Mutating a minibinder against an ImmA/IrrE family metallo-endopeptidase

The target, an ImmA/IrrE family metallo-endopeptidase from Eubacteriales: MTRAEHEARRLLEQYGEHNPEILAERMGVRTILCDLPESVEGFYHCFRGHPIIYLADRLPPCRRRAVCGHELGHAVLHGDINSLLLEEGDERMEREADLFAAVLLLSEGHEDCCDVQSMVRETGLPEQTVRRVYDLL

The starting 77-residue minibinder: NKKEFKKAIKKAKKLLKDFKKEFKKKDKDNLLEEEIEELDEFLQAIEKLLKKFPKRMKNPKEVIKFIKQMLSLLKEV

The site centered on the target's strand residues I32, F43, H45, F47 and Y54, flanked by loop residues P37 and R48 and helical L84 and L85. The binder met it mainly with its second and third helices. All structures and outcomes here are model predictions, untested by experiment.

The first round tried E38→H + A45→P + K48→R, giving probably a weaker binder than the starting design. No reliable pose emerged. Binder E38 had hydrogen-bonded to the backbone of target R48, and proline may have disrupted helix 2 where A45 met target L84 and L85.

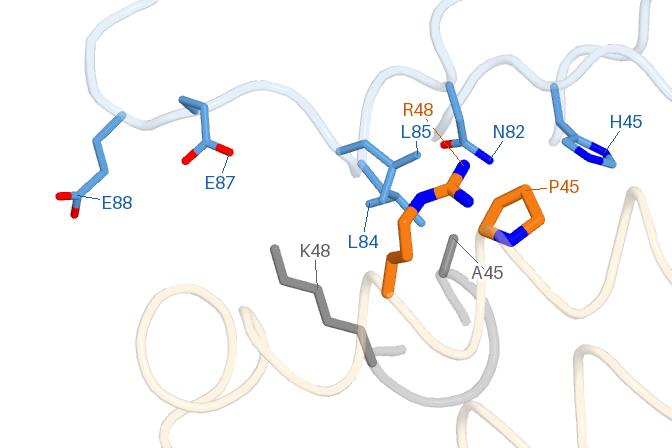
A45→P and K48→R near target L84 and L85, with old side chains gray, new ones orange and target residues blue. Here and below, any dashes link polar atoms that lie close in one sampled model; the text follows the consensus of the predictions, so the two can differ.

By the model's reckoning, E34→K + K52→M made a far stronger binder than the starting design, and it became the best design so far. Binder E34 had lacked a steady partner, whereas lysine formed a salt bridge with target D80. Methionine kept the old lysine's contact with target P37 and added V40, plausibly suiting that nonpolar patch.

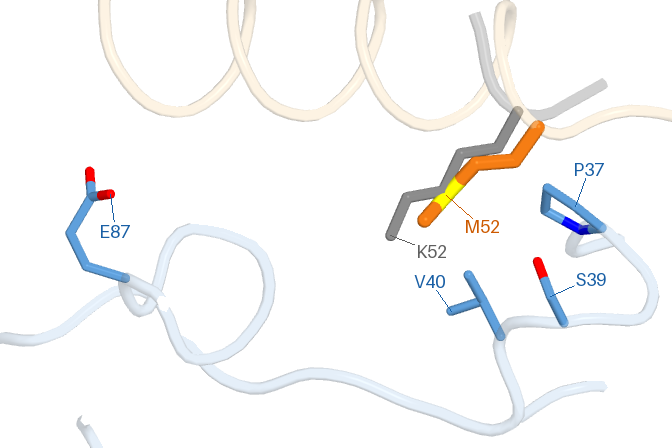
K52→M near target P37 and V40.

With L49→Y + F53→M, the complex was likely far looser than with the best design so far, and had no dependable pose. Binder L49 had nestled among target L36, P37, V40, F43 and L84, with binder F53 also against L36 and P37. Tyrosine may have been too bulky there.

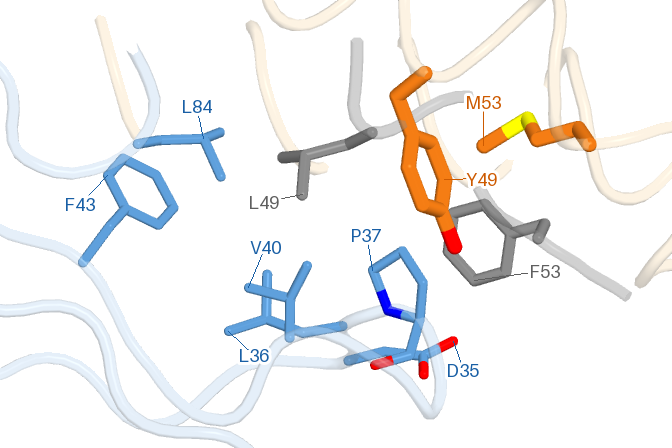
L49→Y and F53→M overlaid on the earlier pose, near target L36, P37 and F43.

In this model, K34→R + F42→W appeared to leave the binder worse at binding. Arginine preserved the salt bridge to target D80. Tryptophan stayed against target H45 but traded phenylalanine's packing on F43 and Y54 for a hydrogen bond to Y54, perhaps a poor exchange. Binder E35 also lost its salt bridge to target R48.

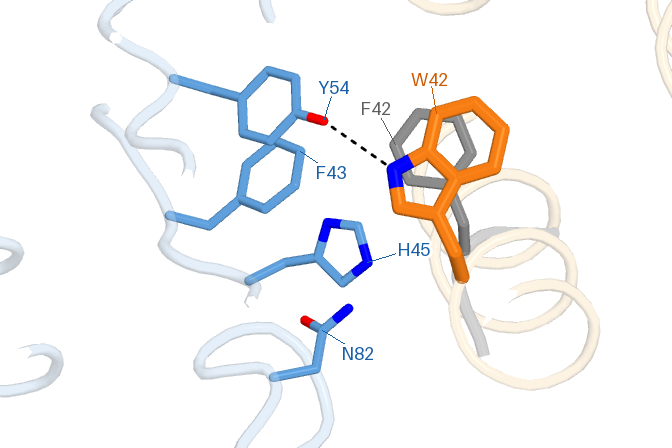
F42→W near target F43, H45 and Y54.

The bottom line on E38→D + F42→L + A45→L + F53→Y was much poorer predicted binding. Without a trustworthy pose, the cause was unclear. Aspartate might not have reached the backbone of target R48, and leucine at binder position 42 removed a ring from an aromatic patch.

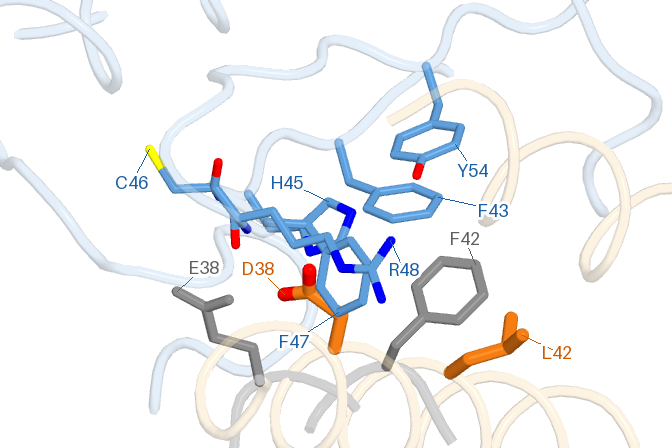
E38→D and F42→L overlaid on the earlier pose, near target H45, F47 and R48.

Versus the best design so far, the A45→V + M57→A variant was probably a far weaker binder. Valine pressed on target F43, L84 and L85, where alanine had only grazed the leucines, but binder F42 lost target F43 and binder Q44 lost target L85. The larger side chain may have crowded its neighbors, though losing methionine, which had brushed target D35, could also have mattered.

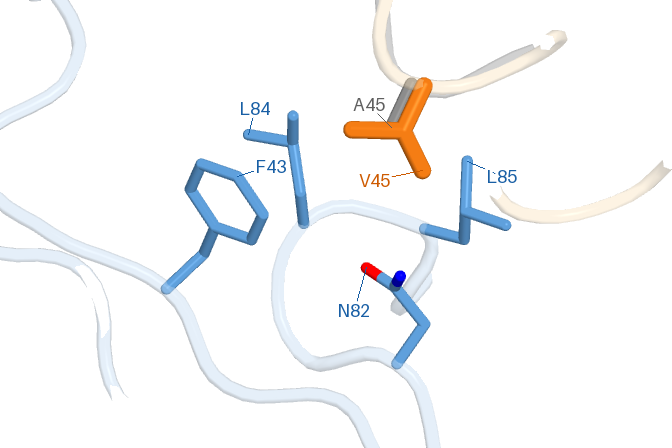
A45→V near target F43, L84 and L85.

The model reckoned D27→W + E38→Q + E41→S + L73→I a stronger binder, and these mutations were carried forward. Tryptophan lay against target R48, where aspartate had made no lasting contact. Glutamine kept the hydrogen bond to R48's backbone and added bonds to target D80 and the C46 backbone; its amide can donate hydrogen bonds, which charged glutamate cannot. Serine loosened its position's contact with target L85, while isoleucine kept target I32 and gained Y54.

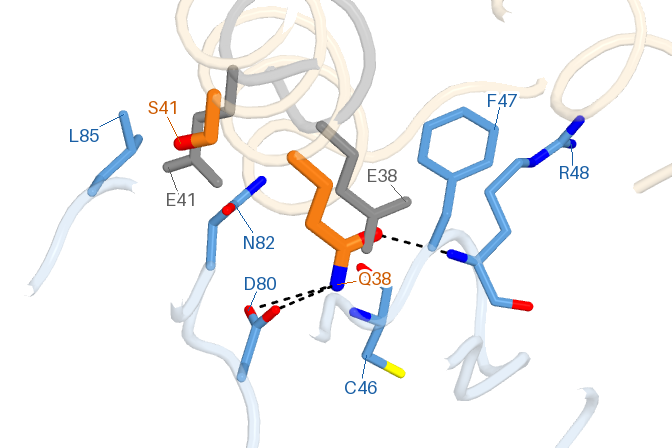
E38→Q and E41→S near target C46, R48, D80 and L85.

The complex bearing Q44→L + A45→I + M70→L was likely much looser than that of the best design so far. Leucine 44 still met target L85, and isoleucine spread onto target F43, H45 and N82. However, leucine 70 lost methionine's contact with target F43, and binder Q38 lost its bonds to target C46 and D80. Extra bulk at position 45 may again have shifted the helix.

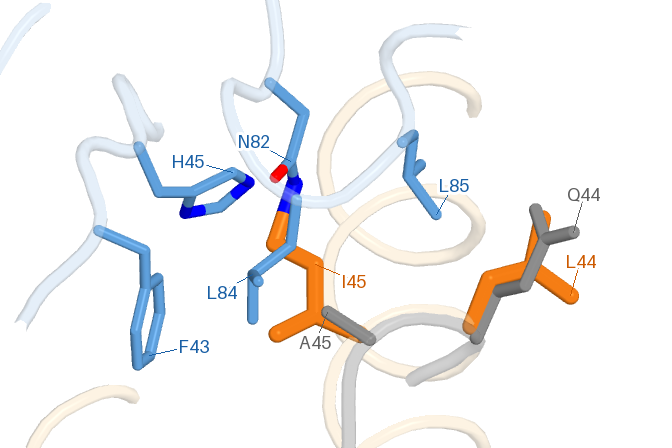
A45→I and Q44→L near target F43, L84 and L85.

In the model, K34→E + Q38→A left the binder far worse at binding. Glutamate lost the salt bridge to target D80. Alanine still touched target F47 but gave up all of glutamine's hydrogen bonds. Together they abandoned D80, a plausible reason for the drop.

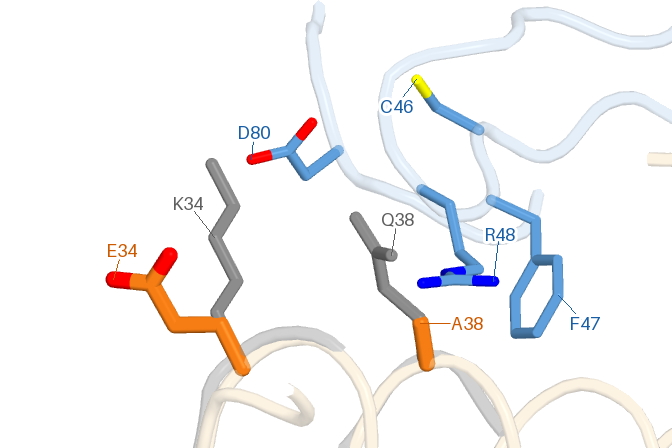
Q38→A and K34→E near target F47, R48 and D80.

For S41→Y + K48→E + F53→Y + V77→P, the upshot was much poorer predicted binding, with no credible pose. Binder K48 had hydrogen-bonded to the backbone of target L84, which glutamate could hardly replicate. Tyrosine 53 added a hydroxyl where phenylalanine had met nonpolar target L36 and P37. No single cause could be identified.

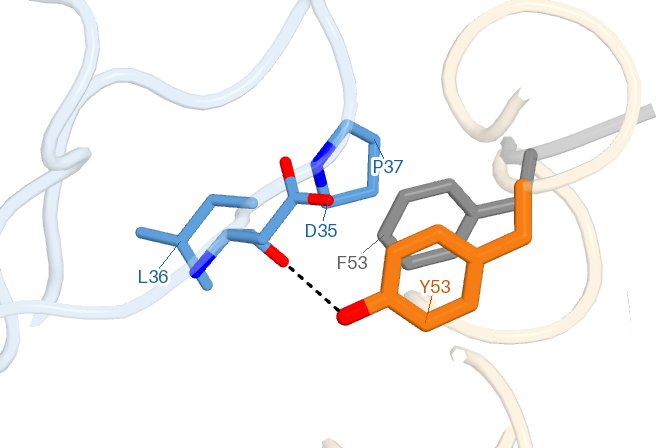
F53→Y near target D35, L36 and P37.

Against the best design so far, L31→I + Q69→F + V77→I was probably the stronger binder, and took its place. Binder Q69 had only skimmed target C34, whereas phenylalanine settled on both I32 and C34. Isoleucine 77 kept valine's contacts with target F47 and H50 and added R48, though isoleucine 31 lost leucine's hold on R48. Fuller nonpolar coverage may have outweighed that loss.

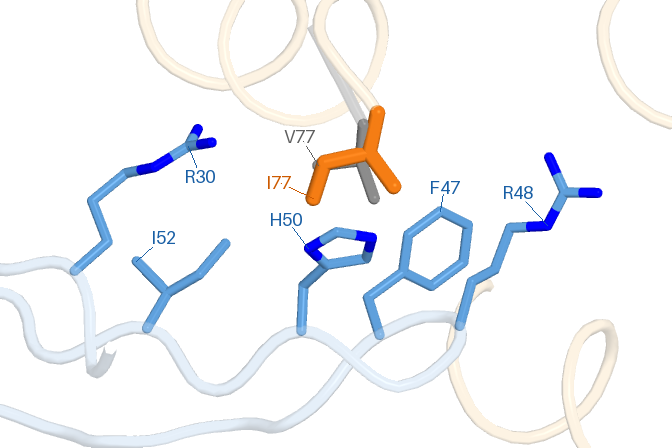
V77→I near target F47, R48 and H50.

By the model's estimate, L49→H + R56→L + I77→V gave a much weaker binder, whose placement was uncertain. Binder R56 had formed a salt bridge with target E38, and valine undid the recent enlargement at 77. Histidine put a polar ring into the target's nonpolar pocket around V40 and F43, a likely mismatch.

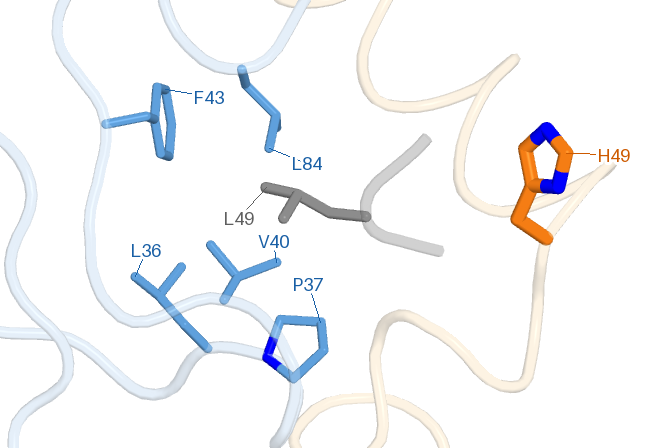
L49→H overlaid on the earlier pose, near target V40, F43 and L84.

With Q44→K + K48→M + R56→E + L74→I, the complex was likely tighter, making this the best design so far. Lysine 44 kept contact with target L85, and methionine 48 swapped a hydrogen bond to the target's L84 backbone for packing on L85. Isoleucine stayed on target F47, while glutamate gave up the salt bridge to target E38. Nearby, binder I73 reached target I52 and binder I77 bonded to the backbone of target R48. These mixed changes did not clearly explain the gain.

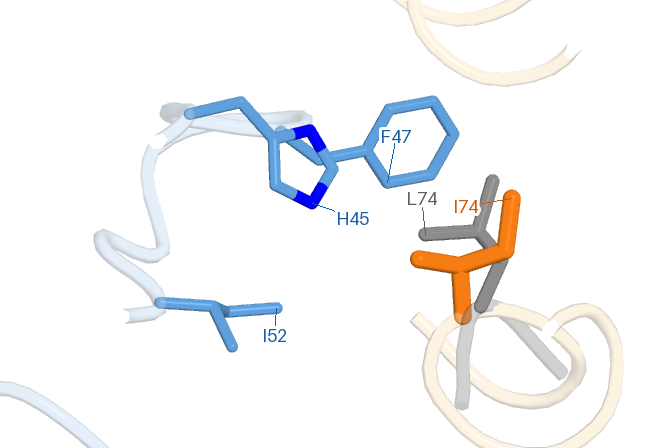
L74→I near target H45, F47 and I52.

In this model, K24→I + W27→H + D40→E seemed to leave binding about the same, and the mutations were not kept. Binder positions 24 and 40 had no steady partner before or after. Histidine rested on target R48 as tryptophan had, adding a hydrogen bond, so either ring apparently served.

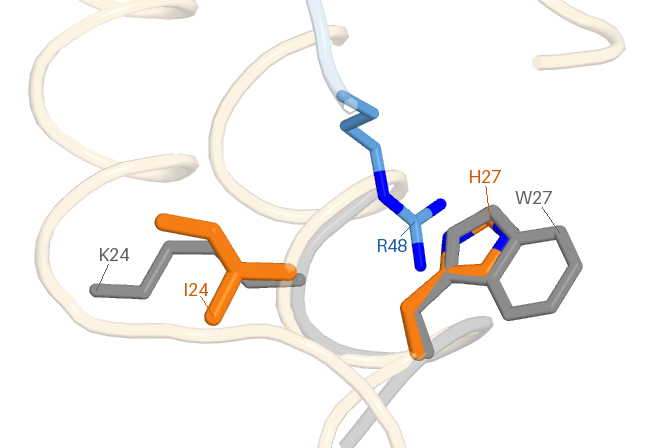
W27→H and K24→I, with target R48.

The verdict on F23→L + E35→D + Q38→M + M48→L was poorer predicted binding. Aspartate retained the salt bridge to target R48, and leucine 48 shifted from target L85 to L84. Leucine 23 lost phenylalanine's contacts with target F47 and R48, and methionine 38 could not supply glutamine's hydrogen bonds to target D80 and R48. Either loss could have been responsible.

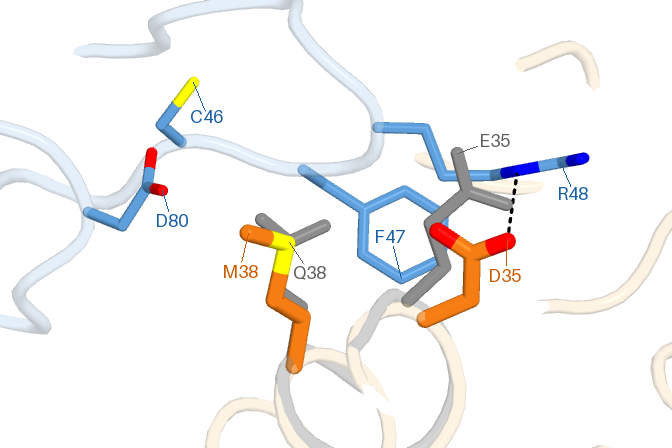
Q38→M and E35→D near target F47, R48 and D80.

Compared with the best design so far, I31→K + L39→E + F42→L + L49→F was probably far weaker, and no convincing pose was found. Glutamate introduced charge where binder L39 had met target F47, and position 42 again lost its ring. Phenylalanine 49 was nonpolar but, like the other rings tried there, may not have fitted.

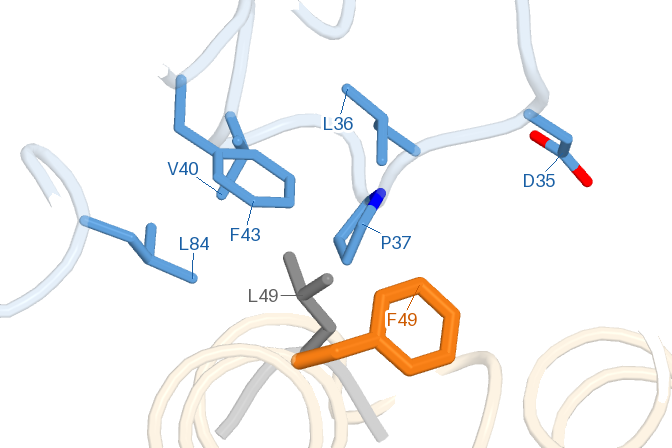
L49→F overlaid on the earlier pose, near target L36, V40 and F43.

The model judged Q38→V + K44→V + I73→W a far weaker binder, with no settled pose. Valine could not reproduce binder Q38's side-chain hydrogen bonds, and both valines, the other facing target L85, were poor helix formers. Tryptophan may have overfilled the space binder I73 had occupied among target I32, I52 and Y54.

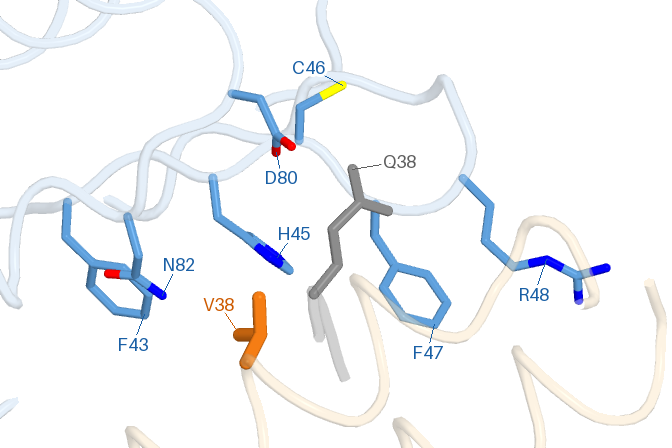
Q38→V overlaid on the earlier pose, near target F47, R48 and D80.

The overall best came from round 13 and combined the mutations of rounds 2, 7, 11 and 13. It was confidently placed and predicted to bind far better than the starting design.

Its sequence: NKKEFKKAIKKAKKLLKDFKKEFKKKWKDNILEKEIEQLDSFLKAIEMLLKMFPKEMKNPKEVIKFIKFMLSIIKEI

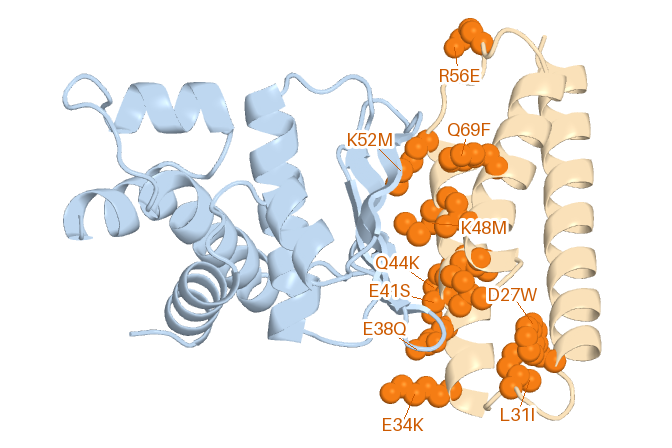
The whole final complex, with the target pale blue, the binder pale orange and side chains that differ from the start as orange spheres.

Mutations always came in groups, so preferences at single positions remain inferences. The predictions favored a well-fitted nonpolar face: binder L49, M52 and F53 around target P37, binder F42 against target H45 and Y54, and binder F69, M70 and I73 across target I32, C34, F43 and Y54. Target F47 was best covered by binder F23, L39, I74 and I77. At the polar edge, the model favored lysine at binder position 34 and glutamine at 38 for target D80, with an acid at 35 and a ring at 27 for target R48. It argued against rings at 49, replacing F42 or A45, an acid at 34, and losing the amide at 38.